# Fitting a minibinder to a NifU N-terminal domain

The site on this target mixes nonpolar side chains, acidic groups and exposed backbone, so a binder must cover greasy surface without stranding polar atoms away from water. The target is the NIF system FeS cluster assembly NifU N-terminal domain-containing protein of Candidatus Pelagibacterales.

Target sequence: MNTLLLKHVGALKNYGTLKSFTHKCIYKNHTCGDKVTIYLKISKKIIEKISYKTESCLICQASCSIFSDCVKNKNLNTTINYTKLFINSIFKEKINLSGKWKKYNFLLKKNYFNRKGCILVPFNALIKLQ

Starting binder, 69 residues: GRRLRRVLRILRRAAPHLGPRMRRQTRRFLREIAEEPVEDPDLALEVFRQMVLAQAGPSERQVAERLRQ

Backbone model:
Amino acid sequence: MNTLLLKHVGALKNYGTLKSFTHKCIYKNHTCGDKVTIYLKISKKIIEKISYKTESCLICQASCSIFSDCVKNKNLNTTINYTKLFINSIFKEKINLSGKWKKYNFLLKKNYFNRKGCILVPFNALIKLQ
Amino acid sequence: GRRLRRVLRILRRAAPHLGPRMRRQTRRFLREIAEEPVEDPDLALEVFRQMVLAQAGPSERQVAERLRQ
């Protein structure tokens, strides 16, 4: 188990609840039992605040931390569209990541092929807003 | 290795002092670090301590102090 995975798990970026959330997304991966609840404060089509709670494997926990950091302060519709592209492209096509999304590069290595469902938990939660 | 076995033992001893949700998370954590060789077992222990501090209730935070030992 590599050190970078553990560092992202321990980062716990935005873990918790929001007092004044405007939206809530829930996703459960029934194959492995991973689940996430994402709380969002959306104002003027911007994700102003995000938090999450999860009971999940370490890969899903790392993905939730990275995901929340990537989407905070971003346009909602643009983010949802990017999320759909990521879901449809992961391990099928080359994905050129930019900005904070580059933190996902270590999870896109071939040794994580069978863990795609864990990586995508926060992505699948967000697209439920449509 | 010896350091991983020590970490596993520490976490197993901590689990009874946690509530049901954190005990489930501890069992998952133990399973994952046992099944996949951990490069840095001491980092894994520290990460679990951070998880308890962030995710557990107030009465469970004392467990995090025991994990520093």

All structures and binding changes described here are computed rather than measured. Each trial makes a substitution in the running best, initially the starting binder.

## 1. Arg28Met

Predicted binding after Arg28Met is reduced. In the binder's second helix, Arg28 forms a salt bridge with target Asp34 and lies against Ser56 and Cys57. Methionine keeps the packing but cannot pair charges, and binder Glu32 also loses contacts. The missing salt bridge is the likely cause.

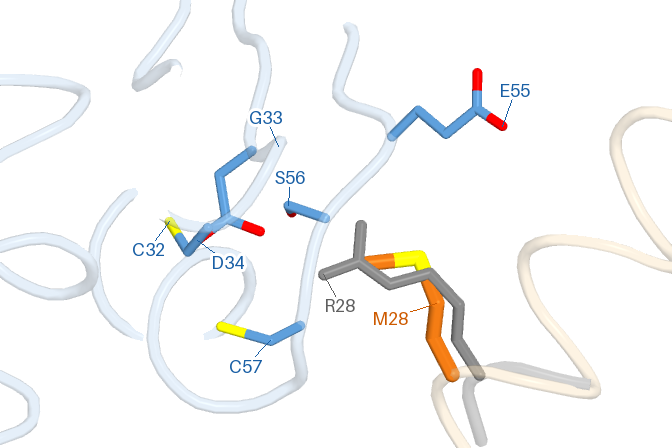
Arg28Met, with the old side chain gray, the new one orange, and target residues including Asp34, Ser56 and Cys57 blue. Here and below, any dashes link polar atoms that lie close in one sampled model; a bond that most other predictions lack is treated as absent in the text.

## 2. Val38Glu

Modelled affinity following Val38Glu decreases sharply. Val38, in the loop between the binder's second and third helices, rests on target Met1. The glutamate variant yields no reliable structure, so we can only infer that a charge suits this nonpolar contact poorly.

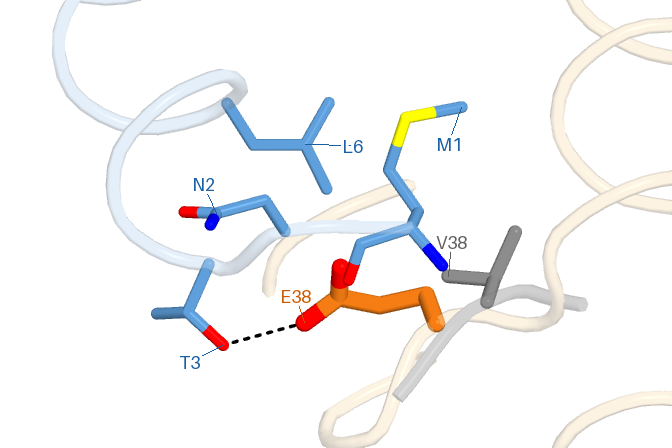
Val38Glu with target Met1, Asn2, Thr3 and Leu6.

## 3. Met51Gln

The binder bearing Met51Gln is expected to stick less well than the running best. From the third helix, Met51 grazes target Val9, Leu12 and Gln61. Glutamine gains a hydrogen bond to Gln61, which may not repay the cost of stripping water from its amide.

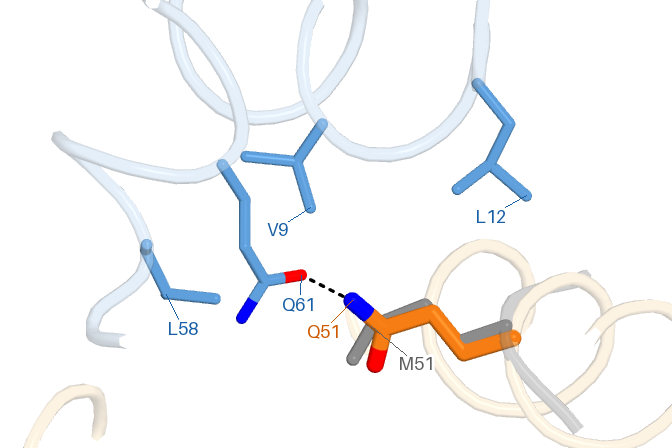
Met51Gln with target Val9, Leu12, Leu58 and Gln61.

## 4. Val38Phe

Computed binding after Val38Phe is greatly reduced. Valine sits against target Met1, but with phenylalanine the complex cannot be placed reliably. Since both residues are nonpolar, size or shape probably matters here too.

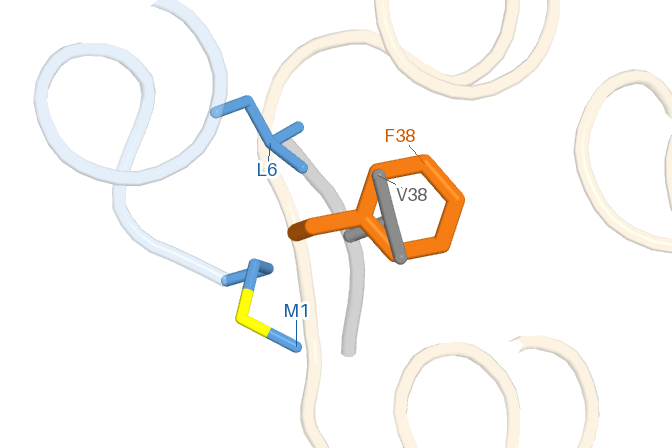
Val38Phe with target Met1 and Leu6.

## 5. Gln50Arg

Predicted affinity following Gln50Arg increases. Gln50, in the third helix, only brushes target Gly10 and Leu12, whereas arginine settles against Gly10. Glycine leaves the target's helical backbone exposed, and the longer side chain plausibly covers it better. Arg50 is carried forward.

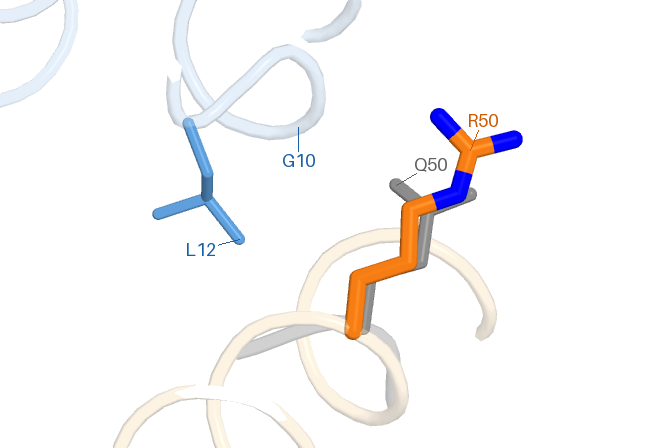
Gln50Arg with target Gly10 and Leu12.

## 6. Val38Phe

The binder bearing Val38Phe, now alongside Arg50, is predicted to stick far worse than the running best. The ring reaches target Leu6 as well as Met1. However, binder Ile33 leaves Met1, and binder Glu39 loses hydrogen bonds to the backbone of target Met1 and Thr3. The added bulk appears to displace its neighbours.

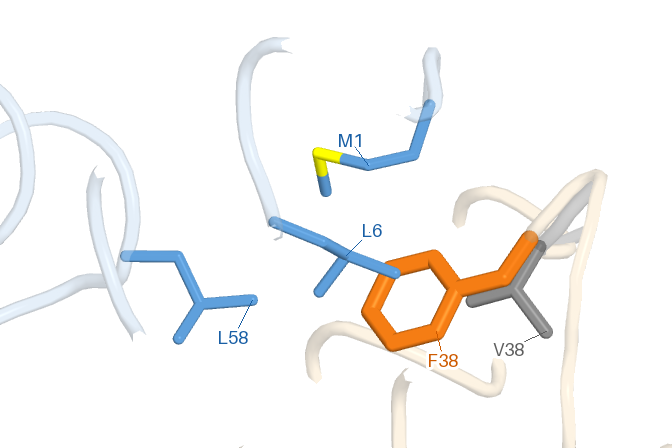
Val38Phe with target Met1, Leu6 and Leu58.

## 7. Glu32Ile

Modelled binding after Glu32Ile is greatly reduced. Glu32, in the second helix, touches target Cys57 and Leu58 and hydrogen-bonds to the Leu58 backbone. Isoleucine touches Met1 and Leu58 but cannot make that bond. Binder Glu39 also loses its bonds to the target backbone, and new packing elsewhere apparently fails to compensate.

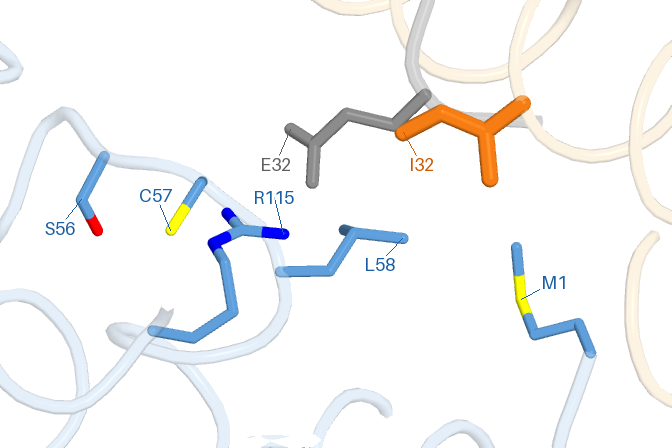
Glu32Ile with target Met1, Ser56, Cys57, Leu58 and Arg115.

## 8. Val47Ile

Computed affinity following Val47Ile falls steeply. Both side chains reach from the third helix to target Leu6, Val9 and Gly10, so the contacts do not explain the loss. The fit may be too snug for an extra carbon.

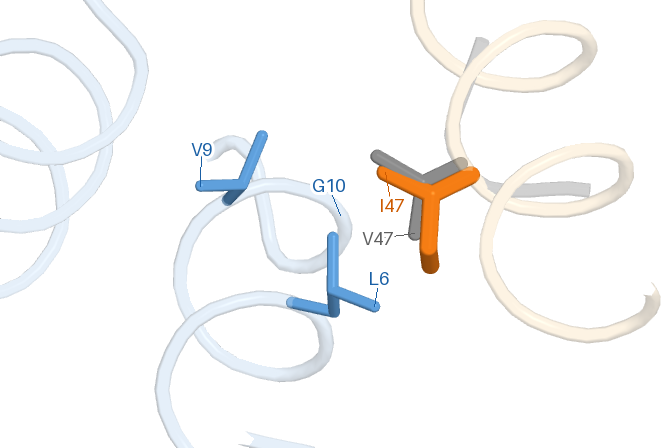
Val47Ile with target Leu6, Val9 and Gly10.

## 9. Glu39Asp

The binder bearing Glu39Asp is expected to stick about as well as the running best. Loop residue Glu39 lies against target Met1 and Asn2 and hydrogen-bonds to Met1 and Thr3. The shorter aspartate keeps only the bond between its backbone and Met1's, suggesting that the other contacts add little. Glu39 stays.

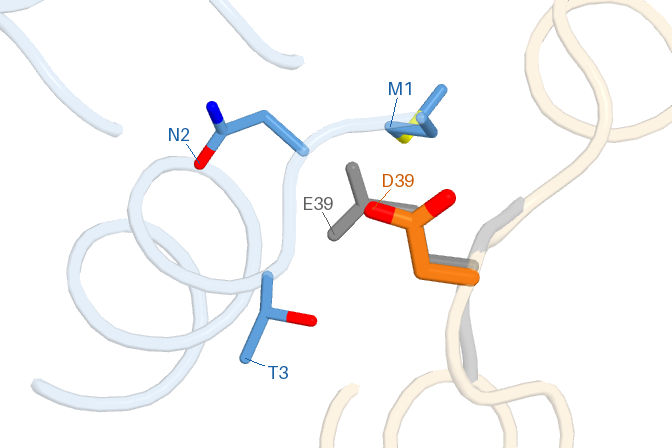
Glu39Asp with target Met1, Asn2 and Thr3.

## 10. Arg50Ala

Predicted binding after Arg50Ala is reduced. Alanine gives up arginine's packing against target Gly10 and merely skims Gly10 and Leu12, as glutamine did. This supports a need for reach, although charge could also contribute.

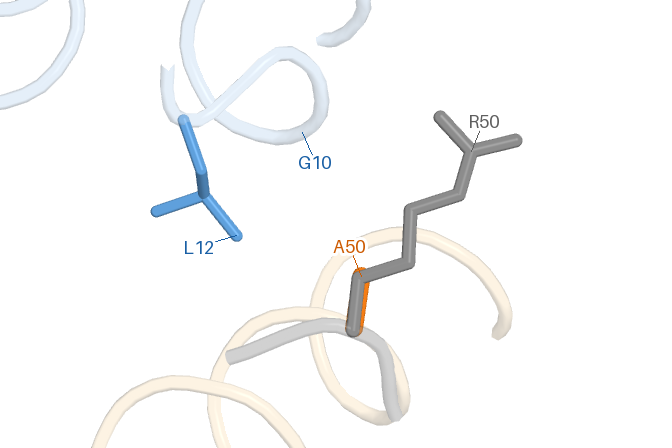
Arg50Ala with target Gly10 and Leu12.

## 11. Gln55Met

Modelled affinity following Gln55Met increases. Both residues lie against target Tyr15 from the third helix, but a nonpolar thioether probably suits the aromatic ring better than an amide does. Binder Val38 also gains contact with target Leu6. Met55 joins Arg50 in the running best.

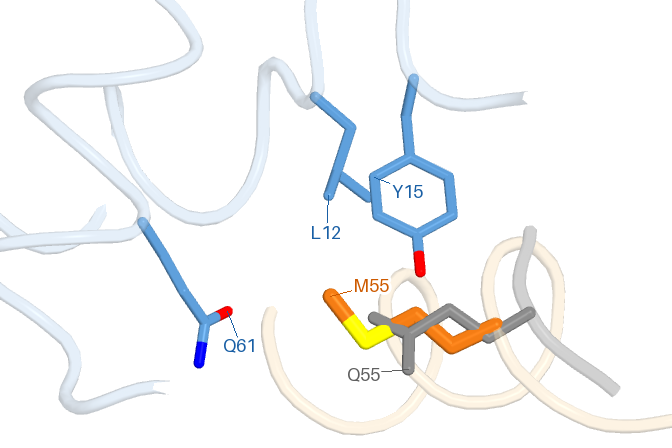
Gln55Met with target Leu12, Tyr15 and Gln61.

## 12. Ala56Gly

The binder bearing Ala56Gly is predicted to hold about as well as the running best. Neither residue at this loop position steadily touches the target. Binder Glu36 loses a backbone hydrogen bond with target Met1, and Val38 leaves target Leu6, at no evident cost. Ala56 stays.

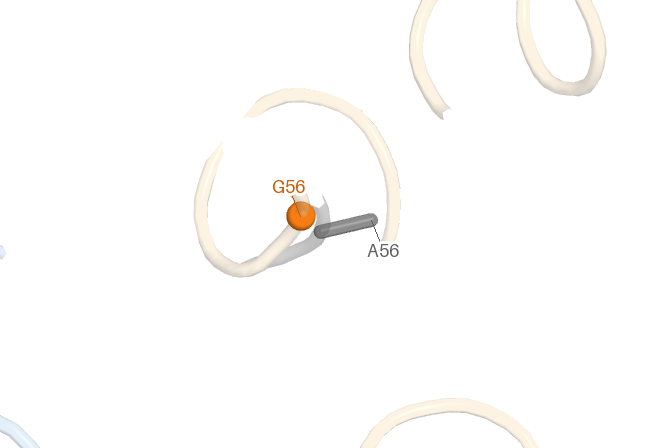
Ala56Gly, with no target residue near enough to draw.

## 13. Phe48Tyr

Computed binding after Phe48Tyr is essentially unchanged. Neither ring at this third-helix position makes lasting contact with the target, so the added hydroxyl presumably finds no partner there. Phe48 stays.

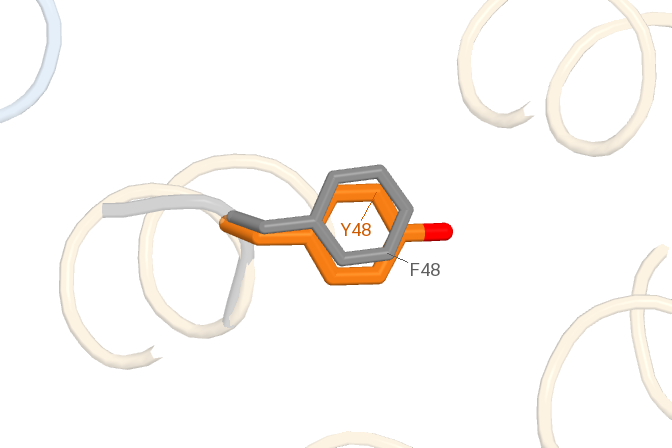
Phe48Tyr, with no target residue close enough to show.

## 14. Leu4Met

Predicted affinity following Leu4Met is maintained. Both residues sit in the first helix, off the interface. Binder Arg50 gains a hydrogen bond to the backbone of target Gly10, while the Glu36 and Val38 contacts lost in trial 12 disappear here too. Leu4 stays.

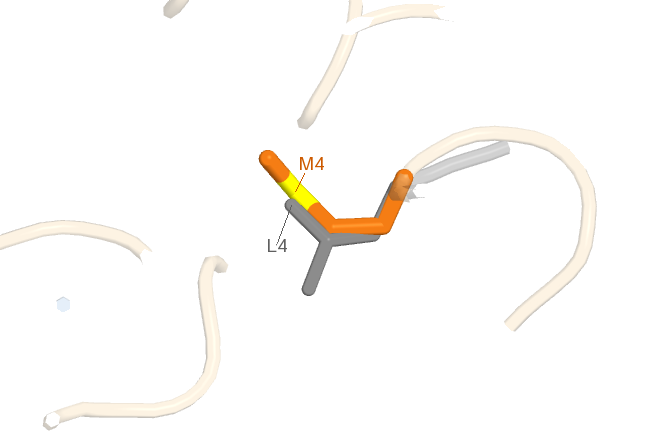
Leu4Met, with no target residue within drawing range.

## 15. Ala44Leu

The binder bearing Ala44Leu is expected to stick worse than the running best. Ala44, in the third helix, hardly reaches target Leu6. Leucine presses against it, while binder Val38 loses Leu6 and Glu36 loses its bond to target Met1. Those losses also occur in neutral trials, so they are an incomplete explanation; crowding may contribute.

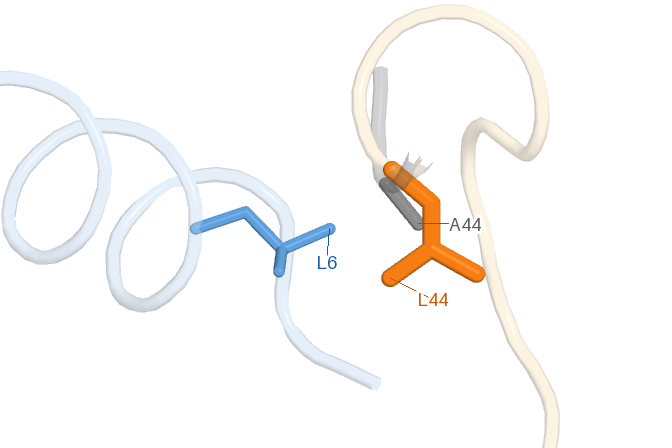
Ala44Leu with target Leu6.

## 16. Gln69Asn

Modelled binding after Gln69Asn is about the same. Neither amide at the binder's C-terminus steadily engages the target, and binder Val38 again leaves target Leu6 without apparent penalty. Gln69 stays.

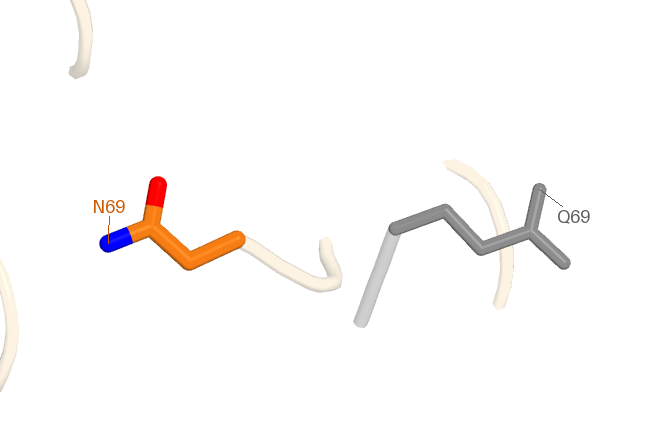
Gln69Asn, with the old binder laid onto the new pose and no target residue near enough to draw.

## 17. Ala54Phe

Computed affinity following Ala54Phe is maintained. In the third helix, alanine's glancing contact with target Leu12 and Tyr15 becomes full packing by the ring. Binder Arg50, Glu36 and Val38 shift contacts as in trial 14. Covering more surface brings no evident gain here, and Ala54 stays.

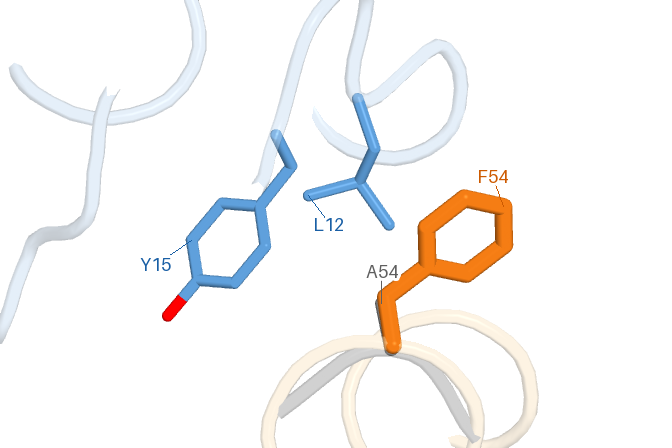
Ala54Phe with target Leu12 and Tyr15.

## 18. Leu43Gln

The binder bearing Leu43Gln is predicted to stick about as well as the running best. Glutamine preserves this third-helix position's packing against target Thr3 and Leu6 and adds a hydrogen bond to the Thr3 backbone. Binder Glu39 loses a bond to Thr3 and Glu36 its bond to target Met1, perhaps making an even trade. Leu43 stays.

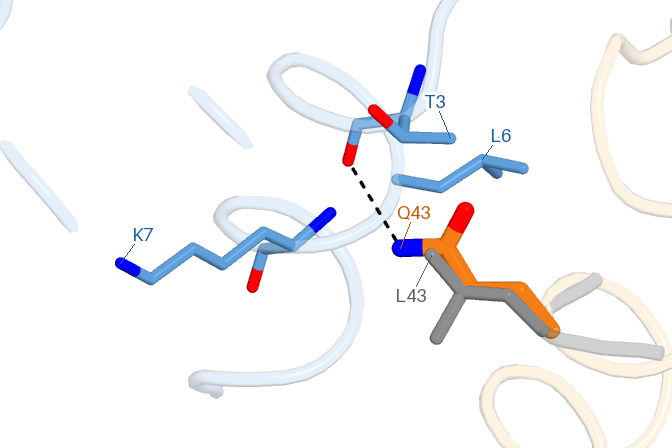
Leu43Gln with target Thr3, Leu6 and Lys7.

## What this target wants from a binder

The overall best design is Gln50Arg + Gln55Met, with a confidently modelled interface and far better predicted binding than the start.

Final sequence: GRRLRRVLRILRRAAPHLGPRMRRQTRRFLREIAEEPVEDPDLALEVFRRMVLAMAGPSERQVAERLRQ

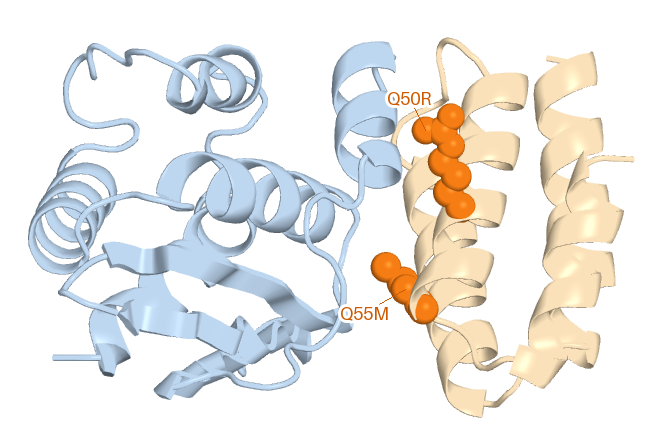
The final complex, with the target pale blue, the binder pale orange and the Gln50Arg + Gln55Met side chains as orange spheres.

On the binder's second helix, the predictions favor polar side chains with specific partners: Arg28 for target Asp34, and Glu32 for the backbone of target Leu58. Binder Arg24, Gln25, Phe29 and Ile33 also make contact but are untested. In the loop, they favor a compact, nonpolar Val38 against target Met1, flanked by backbone hydrogen bonds, with either acidic residue at position 39.

On the third helix, they favor small side chains at Ala44 and Val47 near target Leu6, a long Arg50 over target Gly10, and methionine over glutamine at positions 51 and 55, the latter against target Tyr15. Position 43 accepts glutamine and position 54 phenylalanine, while the substitutions off the interface change little.

The predictions argue against charge or bulk at position 38, larger residues at 44 and 47, and nonpolar replacements at 28 and 32, even when a substitution adds a contact.